Designing a nanobody against a Malassezia COX assembly protein

An arginine on one of the target's helices meets the nanobody's backbone at the site studied here, alongside a tyrosine and a stretch of hydrophobic surface. The target is the COX assembly mitochondrial protein from Malassezia, or possibly one domain of it. All structures and binding effects here are model predictions, so experiments might show otherwise.

The target sequence is: MSSTSQQVLSNREYDTLVKEKRLEAYKKCDPIVQEFVACTKEYMLSVGWACKEQSQKMRECLHQYMNPESLLEAEKEYLRTHRKLARTS

The starting nanobody is: QVQLVESGGGLVQAGGSLRLSCAASGAVASLASMTWFRQAPGKEREFVAAVNLLDGSTTYLPSVKGRFTISRDNAKNTVYLQMSSLKPEDTAVYYCGGGEFPPVPPPEFYDYWGQGTQVTVSS

Here is the predicted structure of the unmutated complex.
Amino acid sequence: MSSTSQQVLSNREYDTLVKEKRLEAYKKCDPIVQEFVACTKEYMLSVGWACKEQSQKMRECLHQYMNPESLLEAEKEYLRTHRKLARTS
Amino acid sequence: QVQLVESGGGLVQAGGSLRLSCAASGAVASLASMTWFRQAPGKEREFVAAVNLLDGSTTYLPSVKGRFTISRDNAKNTVYLQMSSLKPEDTAVYYCGGGEFPPVPPPEFYDYWGQGTQVTVSS
Repeated sequence: MSSTSQQVLSNREYDTLVKEKRLEAYKKCDPIVQEFVACTKEYMLSVGWACKEQSQKMRECLHQYMNPESLLEAEKEYLRTHRKLARTS
Repeated sequence: QVQLVESGGGLVQAGGSLRLSCAASGAVASLASMTWFRQAPGKEREFVAAVNLLDGSTTYLPSVKGRFTISRDNAKNTVYLQMSSLKPEDTAVYYCGGGEFPPVPPPEFYDYWGQGTQVTVSS
């Protein structure tokens, strides 16, 4: 066992963490995402400028939960709860 | 970032079948859609089929419904397009697009694209 296994997430742990953050983002942003999807169904061939506002709102909302800083905070909290619990003093 | 790589294209006679693959790598956990488009010479890129990676639902262009089947292998981060009963009008370069949102028909919203794979259907 590598001495660094408790100081970093495995690839599988990290993938699970990102998946959980993605699900949180879609739950929090569902109304905005649905507005974008609905817009794209109404403006088939001229969507270049159409739905741009909805696309931007959706991307900004999702980024709020999936930005690198938010992912790093989640990673640190995972390590704190799964590694630090072995230290009681 | 996400990298997408298509494969499986080729030359086939009308009535034949092909299976296309789109393998995703990189930050794949951020993807919510993997969508097939196609582009024939002189035409715009056209939606063909999509899978919603959040709930597994699928959507098809009406003219391919019943002939094409999209599926996925989550363990390999790969989406397949099984094409059957191919017609000369299916001839195109097939592209895989990926987005961080549920599938939508317009190609301009997709963030990631593969290089394309040529499908040619001879009569």

Numbering runs sequentially along each chain rather than by an antibody scheme. At the start, the binder's CDR1 and CDR2 loops lie near the target's Val18, Arg22 and Tyr26, while CDR3 stretches from Tyr26 across Phe36, Thr40 and Met58. Each step makes one replacement in the reference, meaning the best binder so far.

In CDR3, Glu100 hydrogen-bonds through its backbone to the target's Tyr26. Does changing glutamate 100 to phenylalanine strengthen, weaken or preserve binding? It weakens it, by this estimate, so glutamate stays. The variant has no reliable placement on the target. A backbone bond need not depend on the side chain, so the old contact leaves the loss unexplained.

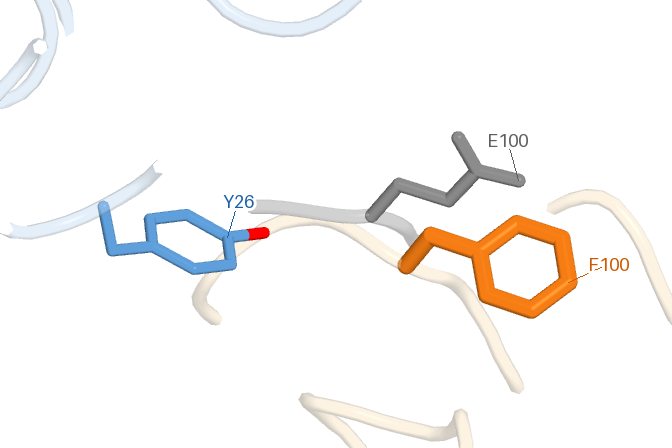
Glutamate 100 to phenylalanine beside the target's Tyr26, with the old side chain gray, the new one orange and target residues blue. Throughout, dashed lines are the polar contacts of just the one model drawn; some don't hold up in repeat predictions, and the text doesn't count them.

In CDR1, Leu31 makes a backbone hydrogen bond to the target's Arg22. Is a variant changing leucine 31 to phenylalanine at least as good as the reference? Yes, it is predicted to surpass it, and becomes the new reference. The bond persists, and the binder's Ala29 gains the target's Asp15 and Lys19, while its Phe101 gains Ser55. Its Pro102 and Phe109 lose contacts with the target's Val33 and Arg59, respectively. The ring adds no contact itself, so it may work by shaping the loops.

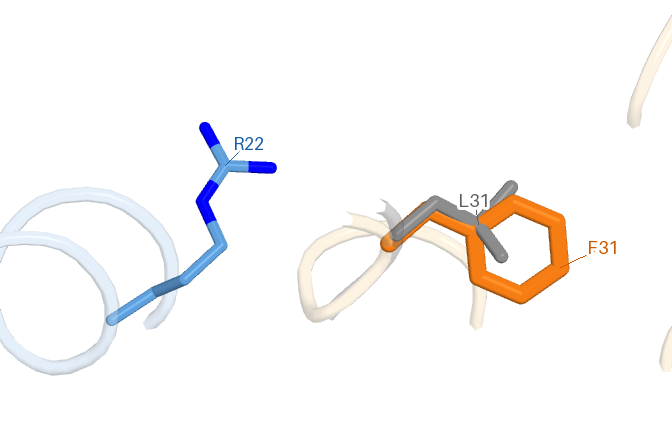
Leucine 31 to phenylalanine, shown with the target's Arg22.

In CDR2, Leu54 rests against the target's Arg22 and Tyr26. Might changing leucine 54 to asparagine give poorer binding? No, better binding is expected, and the replacement is carried forward. Asn54 hydrogen-bonds to Arg22, keeps Tyr26 and reaches the target's Leu23. The binder's Leu53 also gains a backbone bond to Arg22, although its Asp111 loses a salt bridge to the target's Arg59. A neutral amide probably suits this spot because it can accept a bond from arginine while lying against nonpolar neighbors.

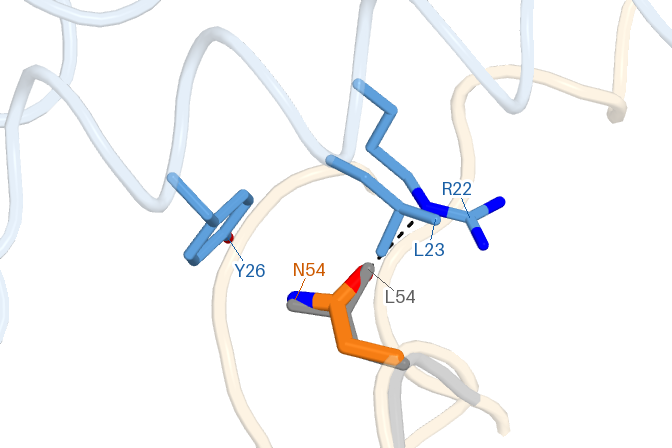
Leucine 54 to asparagine among the target's Arg22, Leu23 and Tyr26.

Phe101 in CDR3 touches the target's Phe36, Ser55, Met58 and Arg59. What does changing phenylalanine 101 to tyrosine do to binding? It roughly preserves it, by this estimate, and the reference keeps phenylalanine. Tyrosine retains Met58 and Arg59 and adds a hydrogen bond to the latter, but gives up Phe36 and Ser55. The polar gain may simply offset the lost packing.

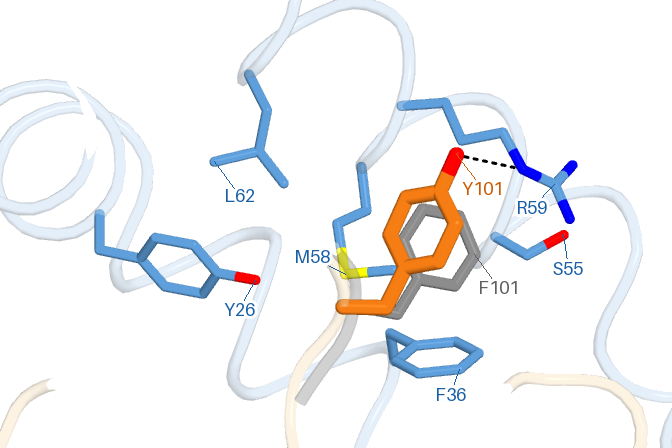
Phenylalanine 101 to tyrosine, with target residues including Phe36, Ser55, Met58 and Arg59.

Next door, the binder's Pro102 nestles among the target's Tyr26, Phe36, Val37 and Met58. Does changing proline 102 to aspartate match or beat the reference? No, it is predicted to fall far short, and is dropped. No dependable bound arrangement emerges. Proline offers a nonpolar ring and restrains the backbone, and aspartate probably sacrifices both benefits while bringing charge to a greasy patch.

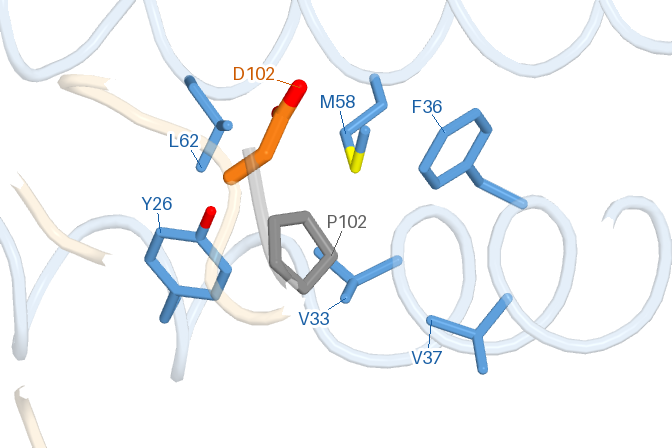
Proline 102 to aspartate, overlaid on the earlier design's pose near the target's Tyr26, Phe36, Val37 and Met58.

With Pro102 still in that patch, might changing proline 102 to glutamate make the nanobody bind more poorly? Yes, much poorer binding is expected, and proline remains. Again the variant's position on the target is uncertain. The longer acid apparently does no better at standing in for the ring.

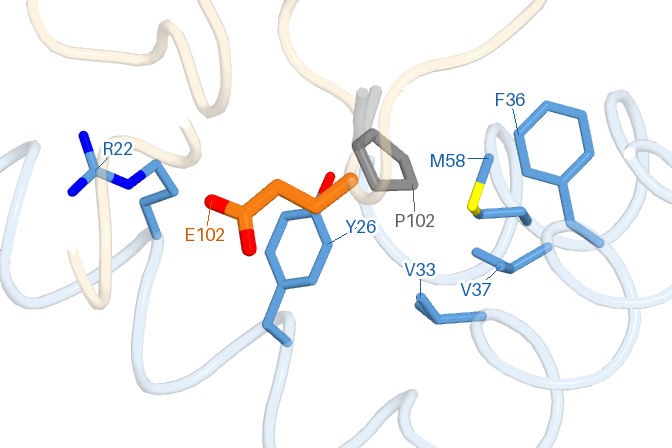
Proline 102 to glutamate, overlaid on the earlier design's pose near the target's Arg22, Tyr26, Phe36 and Met58.

Leu53 in CDR2 bonds to the target's Arg22 through its backbone. Does changing leucine 53 to arginine help, harm or preserve binding? It harms it greatly, by this estimate, so leucine is kept. The variant cannot be placed with confidence. Leucine's nonpolar side chain may support the loop in a way a charged one cannot, and the target's nearby Lys19 and Arg22 could add repulsion.

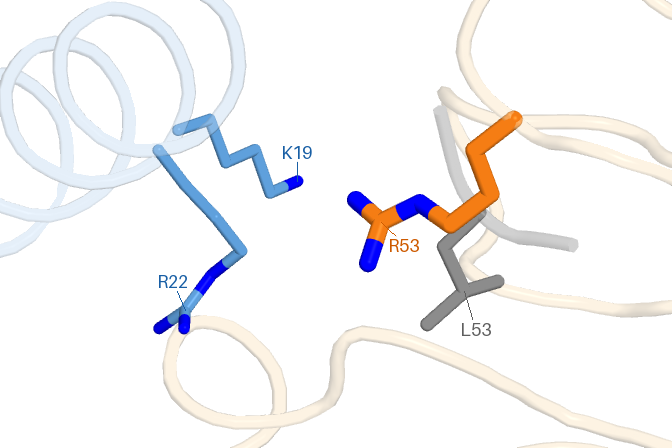
Leucine 53 to arginine near the target's Lys19 and Arg22.

Ala29 in CDR1 lies against the target's Asp15, Val18 and Lys19, with a backbone bond to Arg22. Can a variant changing alanine 29 to tyrosine equal the reference? No, it falls short in the prediction and is set aside. Tyrosine keeps Val18 and the bond and reaches the target's Tyr14, but loses Asp15 and Lys19. Elsewhere, the binder's Glu100 gains a salt bridge to the target's Arg59. A small side chain probably lets this loop sit closer to the helix.

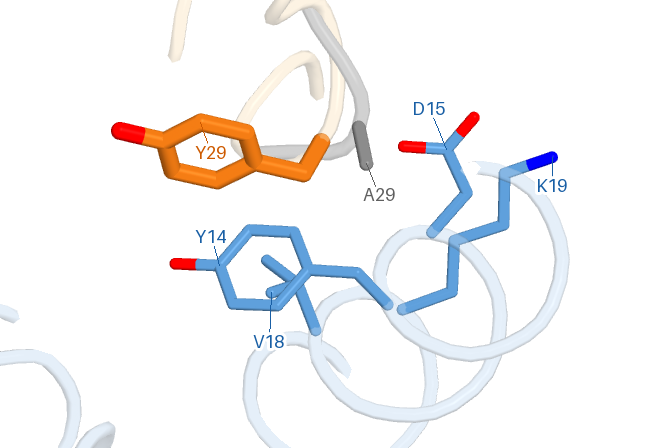
Alanine 29 to tyrosine beside the target's Tyr14, Asp15, Val18 and Lys19.

Val104 in CDR3 contacts the target's Phe36 and Thr40. Should changing valine 104 to leucine be expected to weaken binding? Yes, the predicted loss is large, and valine stays. Leucine touches the same residues, but the binder's Pro102 loses the target's Phe36 and Val37, and its Glu108 loses a hydrogen bond to the backbone of the target's Gly48. The longer side chain seems to push neighboring parts of the loop out of place.

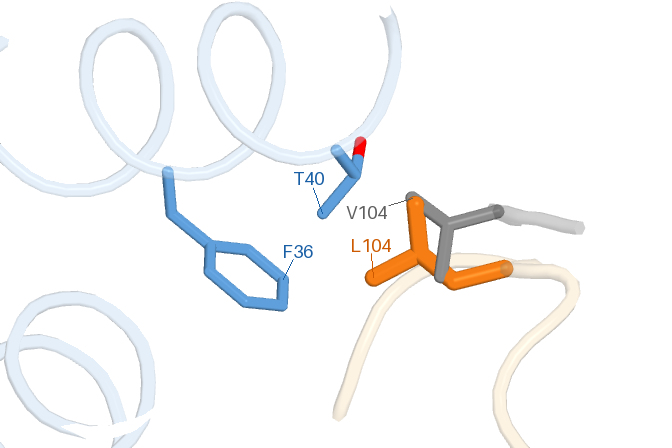
Valine 104 to leucine against the target's Phe36 and Thr40.

The binder's Pro102 still meets the target's Tyr26, Phe36, Val37 and Met58. Is binding stronger, weaker or similar on changing proline 102 to glycine? It is far weaker, by this estimate, and the reference stands. The modelling settles on no trustworthy complex. Glycine is uncharged, so charge alone cannot explain this position; lost packing and a looser backbone are plausible causes.

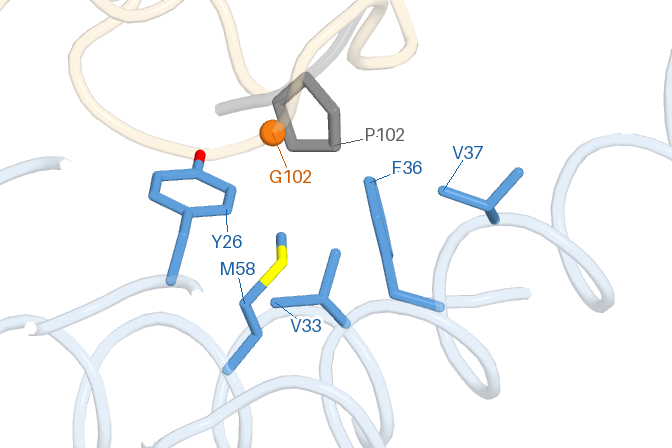
Proline 102 to glycine, overlaid on the earlier design's pose near the target's Tyr26, Phe36, Val37 and Met58.

The binder's Leu53 retains its backbone bond to the target's Arg22. Does changing leucine 53 to aspartate give a binder at least as good? No, it is predicted to be far worse, and is discarded. Aspartate forms a salt bridge with Arg22 in place of the backbone bond. Since both charges fare badly here, leucine's nonpolar bulk probably matters more than charge pairing.

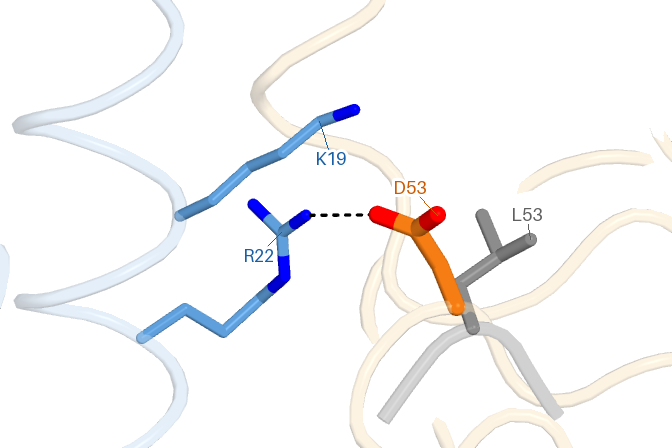
Leucine 53 to aspartate near the target's Lys19 and Arg22.

The binder's Phe31 meets the target only through its backbone bond to Arg22. With Asn54 now present, might changing phenylalanine 31 to leucine give poorer binding? Yes, much poorer binding is expected, so phenylalanine remains. The bond survives, and the binder regains earlier contacts with the target's Val33 and Arg59, but its Pro102 loses the target's Phe36 and Met58. This supports the idea that the ring acts indirectly, perhaps by helping to seat CDR3.

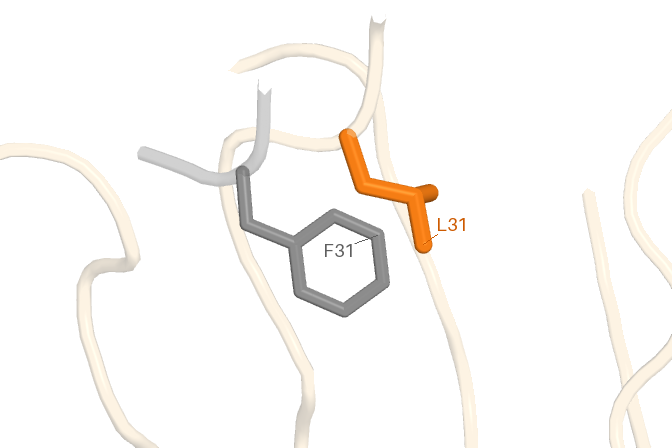
Phenylalanine 31 to leucine, with no target residue near enough to be drawn.

Ser30 in CDR1 only grazes the target's Val18, Arg22 and Met66. Does changing serine 30 to arginine strengthen, weaken or preserve binding? It strengthens it, by this estimate, and this variant becomes the reference. Arg30 lies against Val18 and Met66 and hydrogen-bonds to the backbone of Met66. Arginine likely fits because its long stem supplies packing while its tip donates a hydrogen bond.

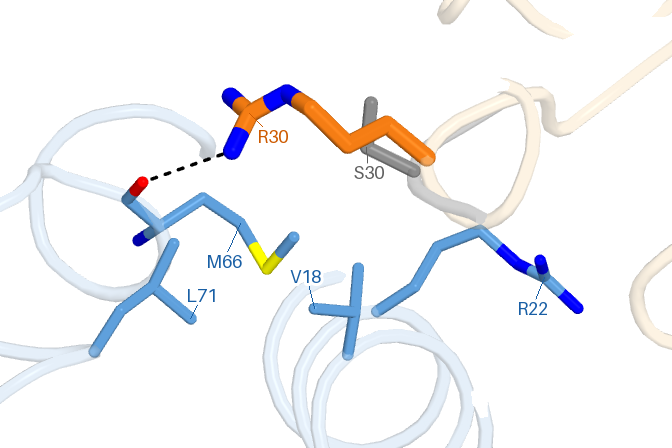
Serine 30 to arginine among the target's Val18, Arg22, Met66 and Leu71.

The binder's Arg30 now spans the target's Val18 and Met66. Does changing arginine 30 to leucine hold that standard? No, the prediction puts it below the reference, which keeps arginine. Leucine retains Val18 but loses both the packing and the bond with Met66, and the binder's Ala29 loses the target's Lys19. Nonpolar bulk alone seems insufficient without reach and a polar tip.

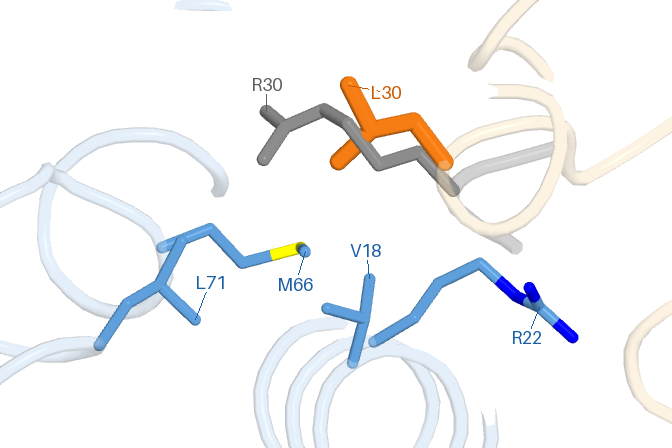
Arginine 30 to leucine among the target's Val18, Arg22, Met66 and Leu71.

The binder's Asn54 hydrogen-bonds to the target's Arg22 and touches Leu23 and Tyr26. Might changing asparagine 54 to aspartate weaken binding? Yes, a large loss is expected, and asparagine stays. Aspartate makes a salt bridge with Arg22 and keeps Leu23, but loses Tyr26. Other contacts shift both ways: the binder's Arg30 gains a backbone bond to Arg22, for example, while its Leu53 loses one. Shielding a charge from water here may cost more than the salt bridge returns.

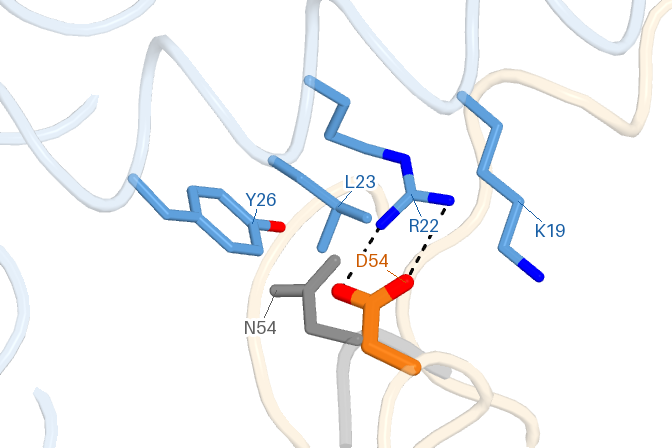
Asparagine 54 to aspartate beside the target's Lys19, Arg22, Leu23 and Tyr26.

In this reference too, the binder's Pro102 touches the target's Tyr26, Phe36, Val37 and Met58. How does changing proline 102 to valine affect binding? It weakens it sharply, by this estimate, and proline is retained. No convincing placement is found. Valine is nonpolar and similar in size, which suggests that proline's particular shape and backbone restraint are what count.

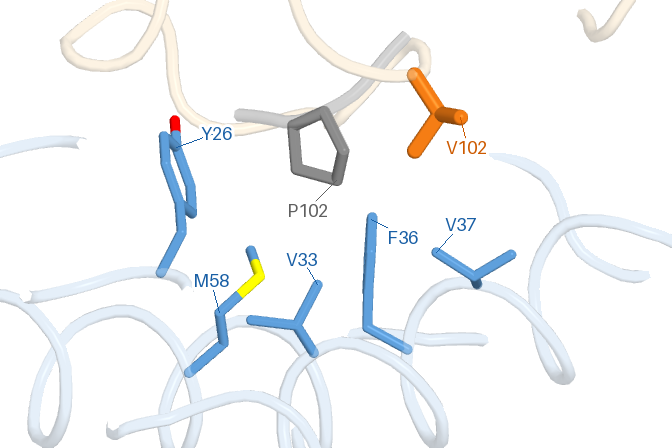
Proline 102 to valine, overlaid on the earlier design's pose near the target's Tyr26, Phe36, Val37 and Met58.

The best design overall combines leucine 31 to phenylalanine, leucine 54 to asparagine and serine 30 to arginine. It is predicted to bind far better than the starting nanobody, with moderate confidence in the modelled interface.

Its sequence is: QVQLVESGGGLVQAGGSLRLSCAASGAVARFASMTWFRQAPGKEREFVAAVNLNDGSTTYLPSVKGRFTISRDNAKNTVYLQMSSLKPEDTAVYYCGGGEFPPVPPPEFYDYWGQGTQVTVSS

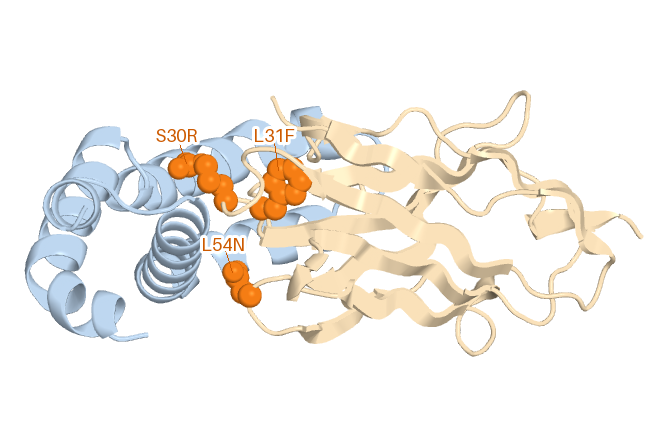
The whole final complex, with the target pale blue, the binder pale orange and side chains that differ from the start as orange spheres.

Around the target's Arg22, the predictions favor neutral hydrogen-bond partners: the backbones of binder residues 29, 31 and 53, and an asparagine at 54. They also favor a small alanine at 29, a long arginine at 30 reaching the target's Met66, phenylalanine at 31 and leucine at 53. Along the target's Tyr26, Phe36, Thr40 and Met58, they favor a CDR3 with glutamate at 100, phenylalanine or tyrosine at 101, proline at 102 and a compact valine at 104. They argue against replacing that proline, adding bulk at 29 or 104, putting phenylalanine at 100, or introducing either charge at 53 or an acid at 54, even when a salt bridge to the target's Arg22 results.